# Side-chain recognition between a minibinder and a phage tail assembly chaperone

Target, a phage tail assembly chaperone: MNLEQLKKKGGVVADALVAKKVEWKHVDETGKEVTDKFTVHVRRHAFGAMELMHAGGEAERFKNARYLSASIMLGTDGGEELPFEDAVNLDPDLGILLLKAVNEVNNPPAKKSPRPKRSGTSSSLTA

Starting minibinder: HFGFGDEELEAMAREEPAKYRRVLLSAIALFEEGRAKSKVPENRRDHSREARESKRALREHDAAQ

Computed backbone of the complex, before any changes:
């Protein structure tokens, strides 16, 4: 096994975005309940990047917002980053939905076989 | 639960009990905040249920340790 083979087998995670569908029920500025259905693009983090994001421990403030900002890409092709300040100020329902989506994507498969197009059943979101 | 699969949570509880506990505590805090702040009744009910389920899981975990 050499590095070229390892890369071809997916052993080195490329910058891959996984599309996740989000259904956000909320109240608009006129007081009406609305449902927005849209797609976000979630980064699948490499081993070192995930360890760094979790290295702060329980004392770190806003770690969920930082994790979302590092993980969520917006826009049709996933070309727009979610700024940290905006992540801090997300609607509470939306923030929870996005965290669930990020956890779904960043759970490793059981066989250590990273698959960038993992948008299947939520029951298969093993870490 | 909170985006994790059942098999992953069971493995985490067994192999990384401190991490599992932190995940449950984080989920409880987020769901309780969502329940308190959401303007959508269905979402408030869902958050309440998730918080209760996470609290039950935490108690069962602590009792088994």
């Amino acid at each position: 096994m050499n590095l070229e083979q390892l890369k071809k087998k997916g052993g080195v995670v490329a910058d891959a975005l996984v599309a996740k569908k989000v259904e956000w029920k909320h109240v608009d500025e006129t007081g009406k309940e609305v449902t927005d259905k849209f797609t976000v693009h979630v980064r699948r983090h490499a081993f070192g990047a995930m360890e760094l994001m979790h290295a702060g421990g329980e004392a770190e403030r806003f770690k969920n917002a930082r994790y979302l900002s590092a993980s969520i890409m917006l826009g049709t092709d996933g070309g727009e980053e979610l700024p940290f300040e905006d992540a801090v100020n997300l609607d509470p329902d939306l923030g929870i939905l996005l965290l669930k989506a990020v956890n779904e994507v960043n759970n490793p498969p059981a066989k250590k076989s990273p698959r960038p197009k993992r948008s299947g059943t939520s029951s298969s979101l093993t870490a | 639960h909170f985006g994790f699969g059942d098999e992953e949570l069971e493995a985490m509880a067994r192999e990384e009990p401190a991490k599992y506990r932190r995940v449950l505590l984080s989920a409880i805090a987020l769901f309780e905040e969502g329940r308190a702040k959401s303007k959508v009744p269905e979402n408030r009910r869902d958050h309440s249920r998730e918080a209760r389920e996470s609290k039950r899981a935490l108690r069962e975990h602590d009792a088994a340790q």

The site combines a helical surface of the target, bearing Pro92, Asp93, Ile96, Leu99, Lys100 and Asn103, with a strand bearing Lys25, His26 and Val27. The 65-residue binder lays Phe2 and Phe4 of its N-terminal loop at the Asn103 end. Its second helix covers Pro92 and Ile96, while the following loop and third helix meet the strand, Asp93 and Lys100.

All structures and binding outcomes here are computational predictions, and none comes from an assay. Each variant is ranked against its parent, the best design up to that point. Changes are always in the binder, and the parent stays in place unless a variant is said to replace it.

## The strand and the helical surface

When introduced together, Val40Lys and Asn43Gly are predicted to impair binding severely. In the parent, Val40 rests against target Lys25 and His26, and Asn43 hydrogen-bonds to target Asp93 and the Lys25 backbone. The variant has no reliable bound model. Glycine cannot bridge these groups, and lysine brings positive charge toward Lys25, so either change could be responsible.

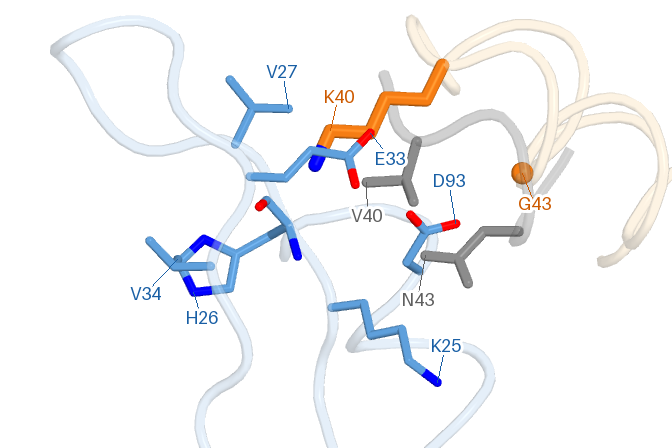
Val40Lys and Asn43Gly overlaid on the parent's pose, with old side chains gray, new ones orange, and target residues including Lys25, His26 and Asp93 blue. Here and below, any dashes link polar atoms that lie close in one sampled model; the description keeps to bonds found in a majority of the models.

The affinity of the Phe31Ala, Asn43Tyr variant is estimated to be far below the parent's. Its placement is uncertain. Alanine removes the helix 2 ring that lies on target Ile96 and Lys100, while tyrosine may be too bulky for the bridging role of Asn43.

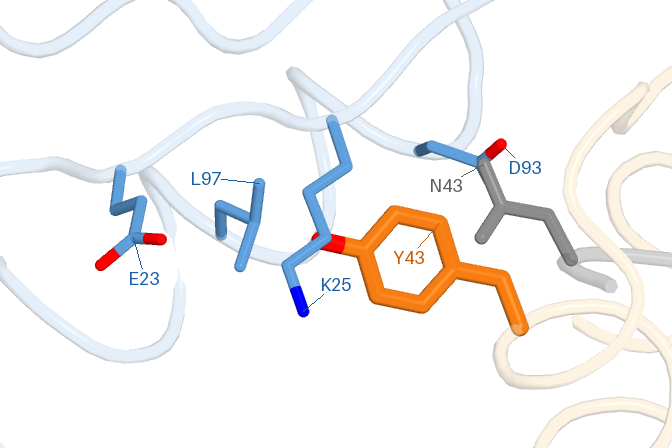
Asn43Tyr with target Lys25, Asp93 and Leu97.

Checked in silico, Val40Gln with His47Val looks like a major downgrade. The parent's His47 hydrogen-bonds to target Asp93 and leans on Ile96. Valine cannot form that bond, and glutamine makes a compact strand contact long and polar. Both may matter, but no dependable pose emerges.

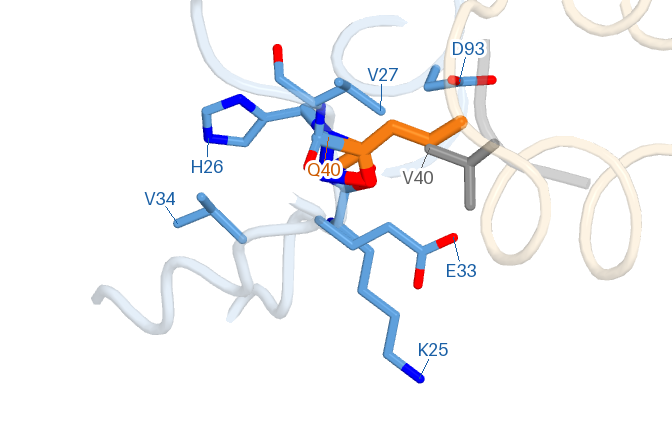
Val40Gln with target Lys25, His26 and Val27.

Swapping in Leu30Tyr and Pro41Lys is expected to leave a much weaker binder. The parent's Leu30 only grazes target Asn64, Ile96 and Leu99, as its Pro41 does Glu33. With no credible model of the variant, such light contacts do not explain the loss.

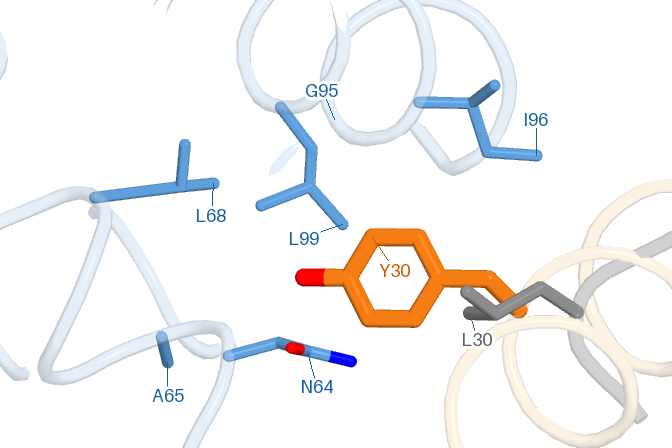
Leu30Tyr with target Asn64, Ile96 and Leu99.

Introduced as a pair, Phe4Ile and His47Leu sharply impair predicted binding. The binder gives up the ring lying against target Asn103 and Asn107, and position 47 again loses the means to hydrogen-bond to Asp93. The pose is unresolved, and the two effects cannot be separated.

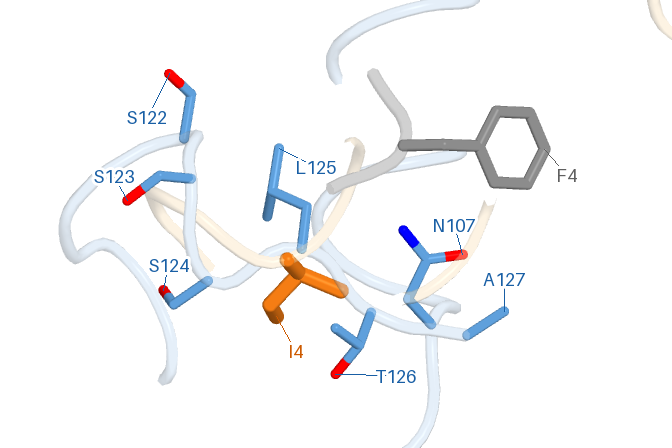
Phe4Ile overlaid on the parent's pose, with target Asn107 and Ser122 through Ala127.

## Asp93 and the margins of the site

The Ser38Glu variant's affinity is estimated to be much lower than the parent's. Ser38, in the loop after helix 2, hydrogen-bonds to target Asp93. No firm pose is found for the variant, but a longer side chain plausibly fits badly here, and its carboxylate would face another negative charge.

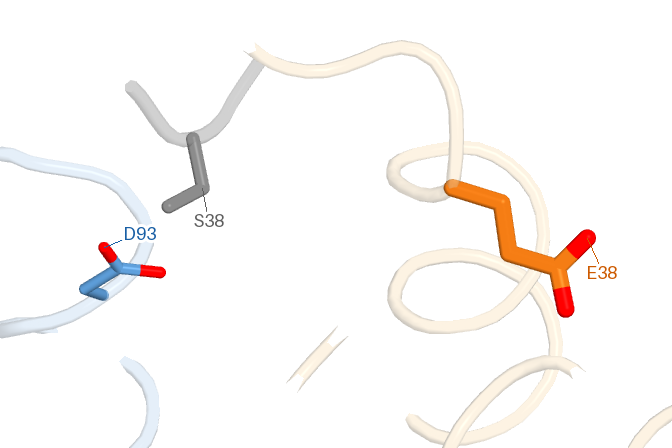
Ser38Glu overlaid on the parent's pose, with target Asp93.

In silico, Glu8Tyr with Leu30His looks like a steep downgrade. Glu8, in helix 1, has no lasting target contact, and the variant cannot be placed reliably. Polar histidine may suit the surroundings of target Ile96 and Leu99 less well than leucine, though the contacts leave the cause open.

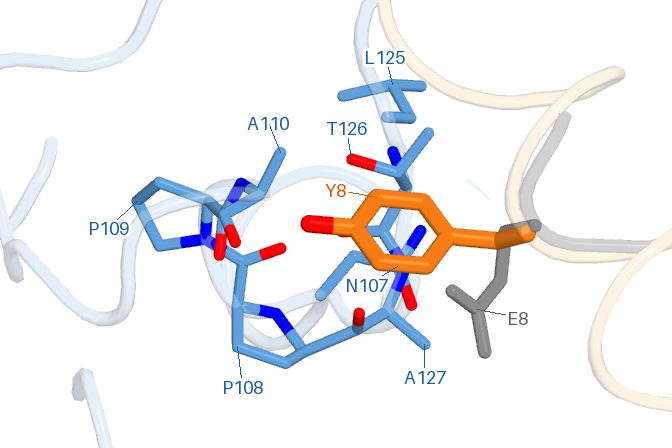
Glu8Tyr overlaid on the parent's pose, with target Asn107 through Ala110.

Swapping in Glu7Leu and Ser38Arg is predicted to weaken the binder greatly. Glu7 has no regular partner, whereas Ser38 bonds to target Asp93. Although arginine complements that charge, this variant also lacks a convincing pose. Small size may therefore matter at position 38, but the helix 1 change clouds the comparison.

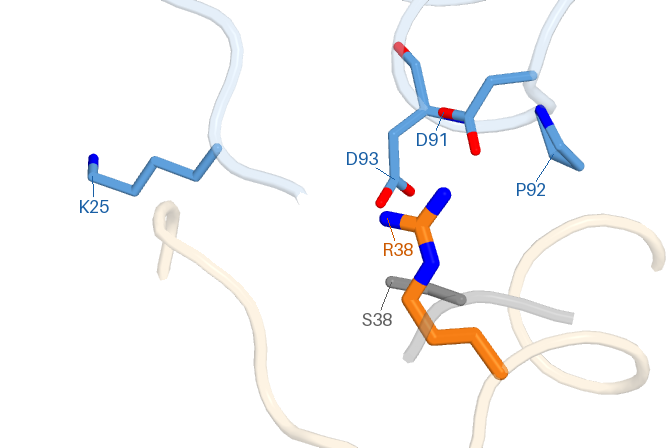
Ser38Arg overlaid on the parent's pose, with target Asp91, Pro92 and Asp93.

When introduced alone, Ser26Asp is predicted to improve binding greatly. Serine, in helix 2, merely brushes target Asn64, while aspartate forms a salt bridge with Lys63. The pose shifts too: the binder's Gly3 backbone gains hydrogen bonds to target His54 and Asn103, Phe2 trades its backbone bond to Asn103 for packing, and Phe4 leaves Asn103 and Asn107 for His54. The new charge pair probably favors this seating. The variant becomes the parent.

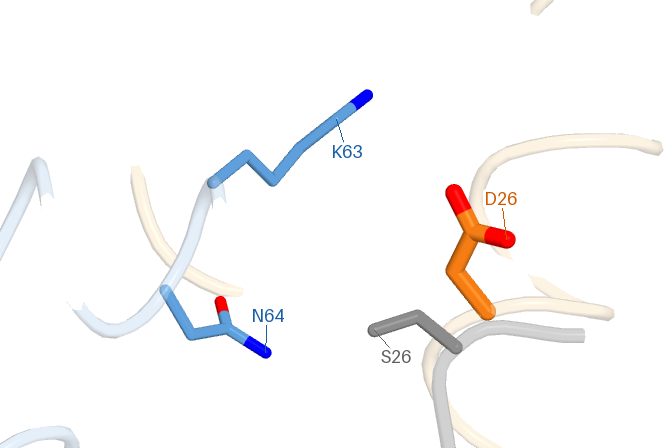
Ser26Asp with target Lys63 and Asn64.

The Arg49Leu variant's estimated affinity falls far below that of the new parent. Arg49, in helix 3, holds no persistent target contact, and the variant has no trustworthy pose, so the contacts offer no explanation.

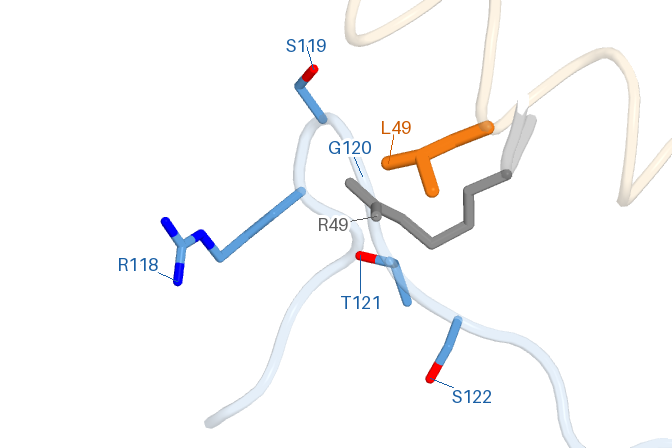
Arg49Leu overlaid on the parent's pose, with target Arg118 through Ser122.

Checked computationally, Pro41Ala looks like a large downgrade. Pro41 only skims target Glu33, yet without it no clear binding mode emerges. Proline's rigid ring at the start of helix 3 may help position the binder's neighboring Val40 and Asn43, which would also fit the earlier variant containing Pro41Lys.

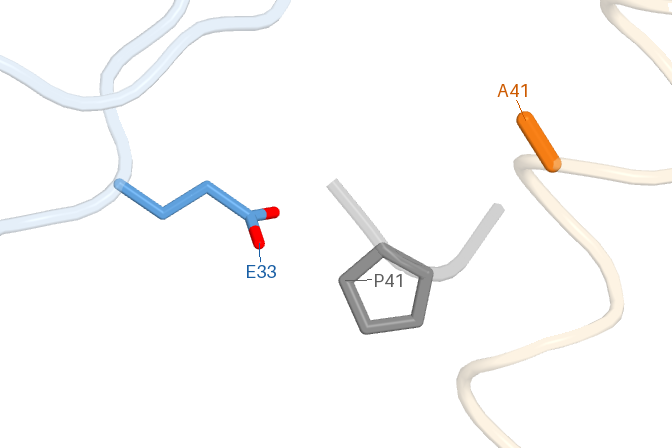
Pro41Ala overlaid on the parent's pose, with target Glu33.

## The binder's N-terminal loop and helix faces

Swapping in Phe4Tyr and Ala27Asp is expected to give a stronger binder. In a shifted pose, Tyr4 keeps the ring contact with target His54 and adds a hydrogen bond to it. Position 27, in helix 2, has no stable target contact before or after. The tyrosine hydroxyl is an attractive explanation, but neither change is tested alone. Both are carried forward in the new parent.

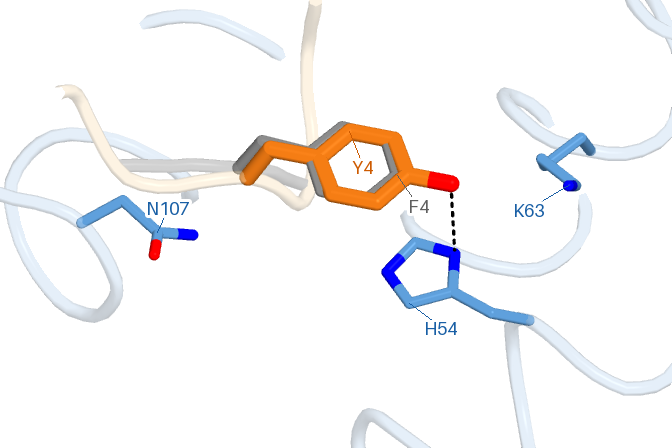
Phe4Tyr with target His54, Lys63 and Asn107.

When introduced together, Tyr4Asn and Asn43Gln severely impair modelled binding. Asparagine removes the ring that meets target His54. Glutamine retains an amide, but its extra methylene may spoil the bridge between target Lys25 and Asp93. No reliable pose is available to distinguish these possibilities.

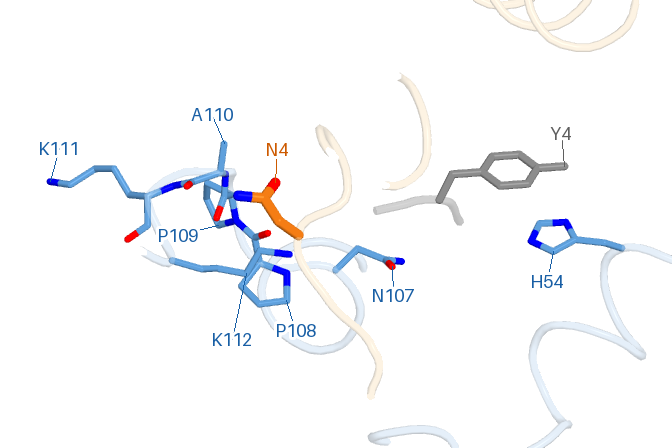
Tyr4Asn overlaid on the parent's pose, with target His54 and Asn107.

The His47Tyr variant's affinity is estimated to be close to the parent's. Tyrosine, like histidine, hydrogen-bonds to target Asp93 and rests on Ile96, suggesting that either polar ring serves. As the pose shifts, binder His1, Arg22 and Asp46 gain contacts with target Arg118, Glu58 and Lys100 respectively, while Asn43 loses its bond to the Lys25 backbone. The parent keeps His47.

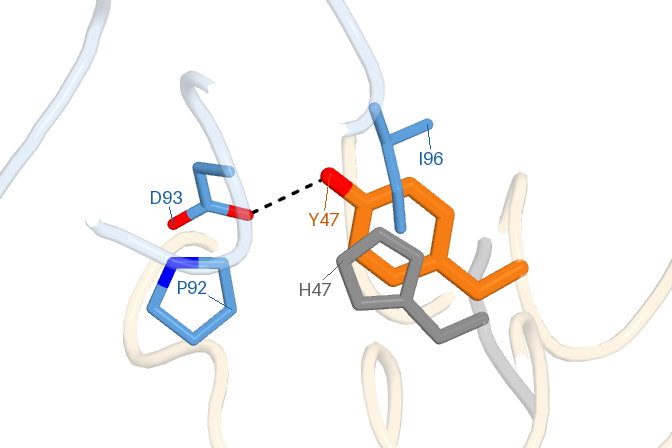
His47Tyr with target Pro92, Asp93 and Ile96.

Checked in silico, His1Thr with Gly34Ile looks like a downgrade. Either residue at position 1 hardly reaches target Asn103. In helix 2, isoleucine presses against target Pro92 and Ile96, which glycine only approaches. The added packing brings no net benefit, perhaps because space is tight, although His1Thr may contribute to the loss.

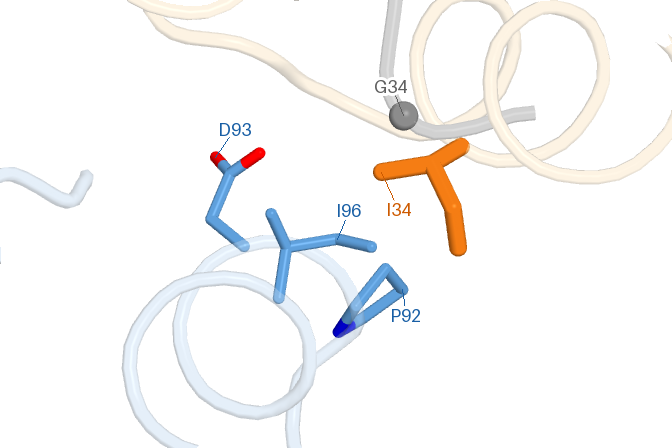
Gly34Ile with target Pro92, Asp93 and Ile96.

Swapping in Glu50Asp is predicted to leave about an equally good binder. Both acids reach from helix 3 to form a salt bridge with target Lys100, whose flexible side chain presumably absorbs the difference in length. Glu50 is retained.

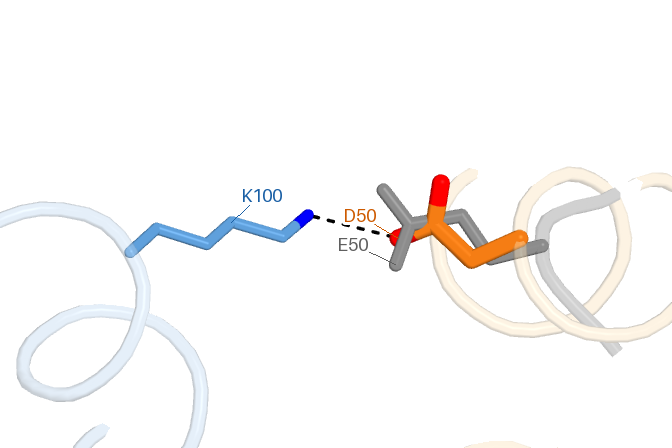
Glu50Asp with target Lys100.

## The loops at either end of the interface

Introduced together, Gly3Leu and Glu7Asp impair predicted binding. Leu3 packs against target His54 and Tyr67 and keeps the backbone bond to His54, but loses the one to Asn103. In the shifted pose, binder Phe2 leaves Tyr67 and Asp6 loses its bond to target Ala110, though Arg22 gains contact with target Glu58. Position 7 remains without a steady partner. Leucine may displace the loop, but its effect is not isolated.

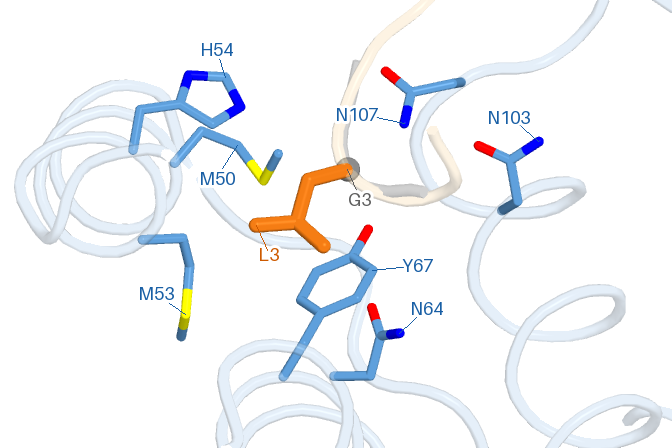
Gly3Leu with target His54, Tyr67 and Asn103.

The affinity of the Asp6Leu, Val40Thr variant is estimated to be far lower than the parent's. Leucine in helix 1 cannot reproduce aspartate's hydrogen bond to the backbone of target Ala110. Threonine, shaped like valine but polar, keeps contact with target Lys25 and loses His26. Either loss could contribute.

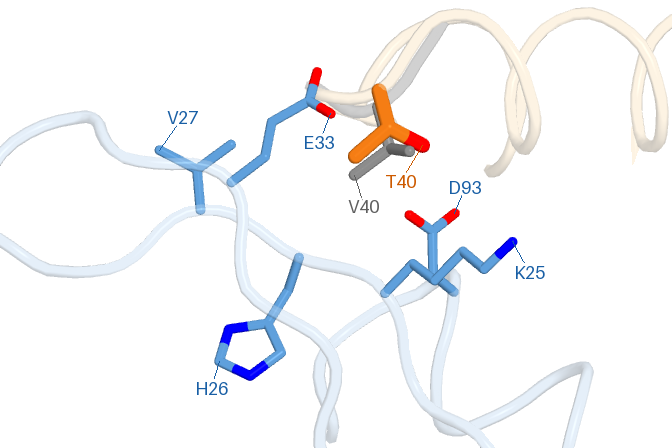
Val40Thr with target Lys25, His26 and Val27.

In silico, Tyr4Thr with His47Trp looks like a downgrade. Trp47 preserves the contacts with target Asp93 and Ile96, whereas Thr4 gives up His54 and lies against Asn107. The pose shifts: binder Phe2 exchanges packing on target Tyr67 and Asn103 for a backbone bond to Asn103, Gly3 loses its own bond there, and Glu42 gains packing on target Lys25. The losses cluster in the N-terminal loop, although a cost from tryptophan's bulk cannot be excluded.

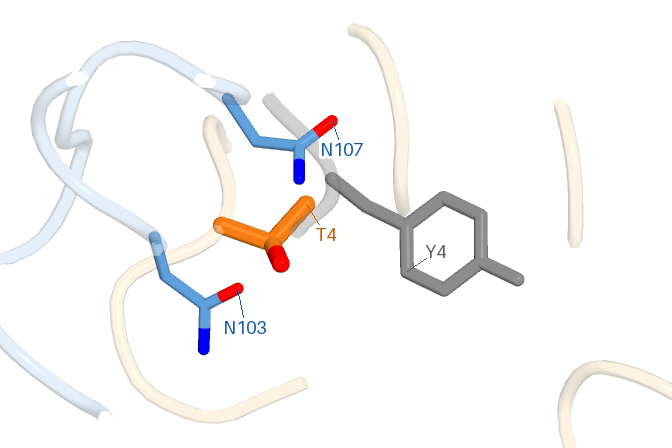
Tyr4Thr with target Asn103 and Asn107, the parent overlaid on the variant's pose.

## The interface as a whole

The highest-ranked design carries Phe4Tyr, Ser26Asp and Ala27Asp. Its interface is modelled with confidence, and it is predicted to bind far better than the starting design.

Final sequence: HFGYGDEELEAMAREEPAKYRRVLLDDIALFEEGRAKSKVPENRRDHSREARESKRALREHDAAQ

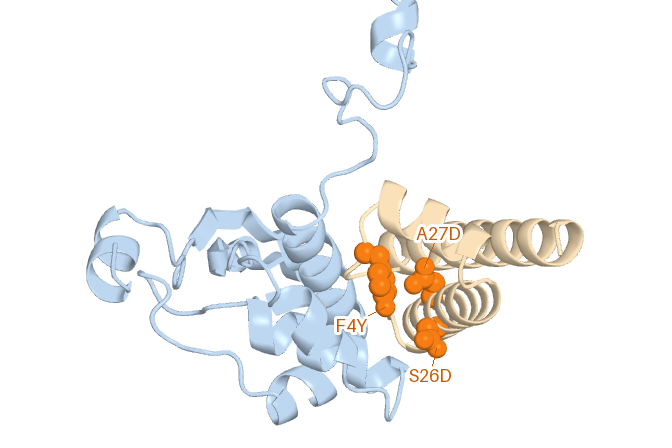
The final complex, with the target pale blue, the binder pale orange, and side chains that differ from the start as orange spheres.

The predictions favor aspartate at binder position 26, the only improvement traced to a single change. Its basis is less certain, since the final model places it near the like-charged target Glu60, without the earlier Lys63 salt bridge.

Near the N-terminus they favor Phe2 against target Tyr67, Leu99, Lys100 and Asn103, glycine at 3 for close backbone hydrogen bonding, tyrosine at 4 against His54, and aspartate at 6 for the Ala110 backbone. In helix 2, hydrophobic Leu30 and Phe31 cover target Ile96, and Lys37 lies on Pro92.

Target Asp93 is best served by a small hydrogen-bond donor at binder position 38, asparagine at 43, and histidine or tyrosine at 47. Binder Lys39 and Val40 pack along the strand, Glu42 pairs with target Lys25, and either acid at 50 pairs with Lys100.

The predictions argue against long charged side chains at 38 and against giving up Pro41 or Arg49, despite their scant contacts. With less certainty, because the changes come in pairs, they also disfavor bulk at 3 or 34, loss of the ring at 4, polar residues at 40, replacement of Asn43, and aliphatic residues at 47.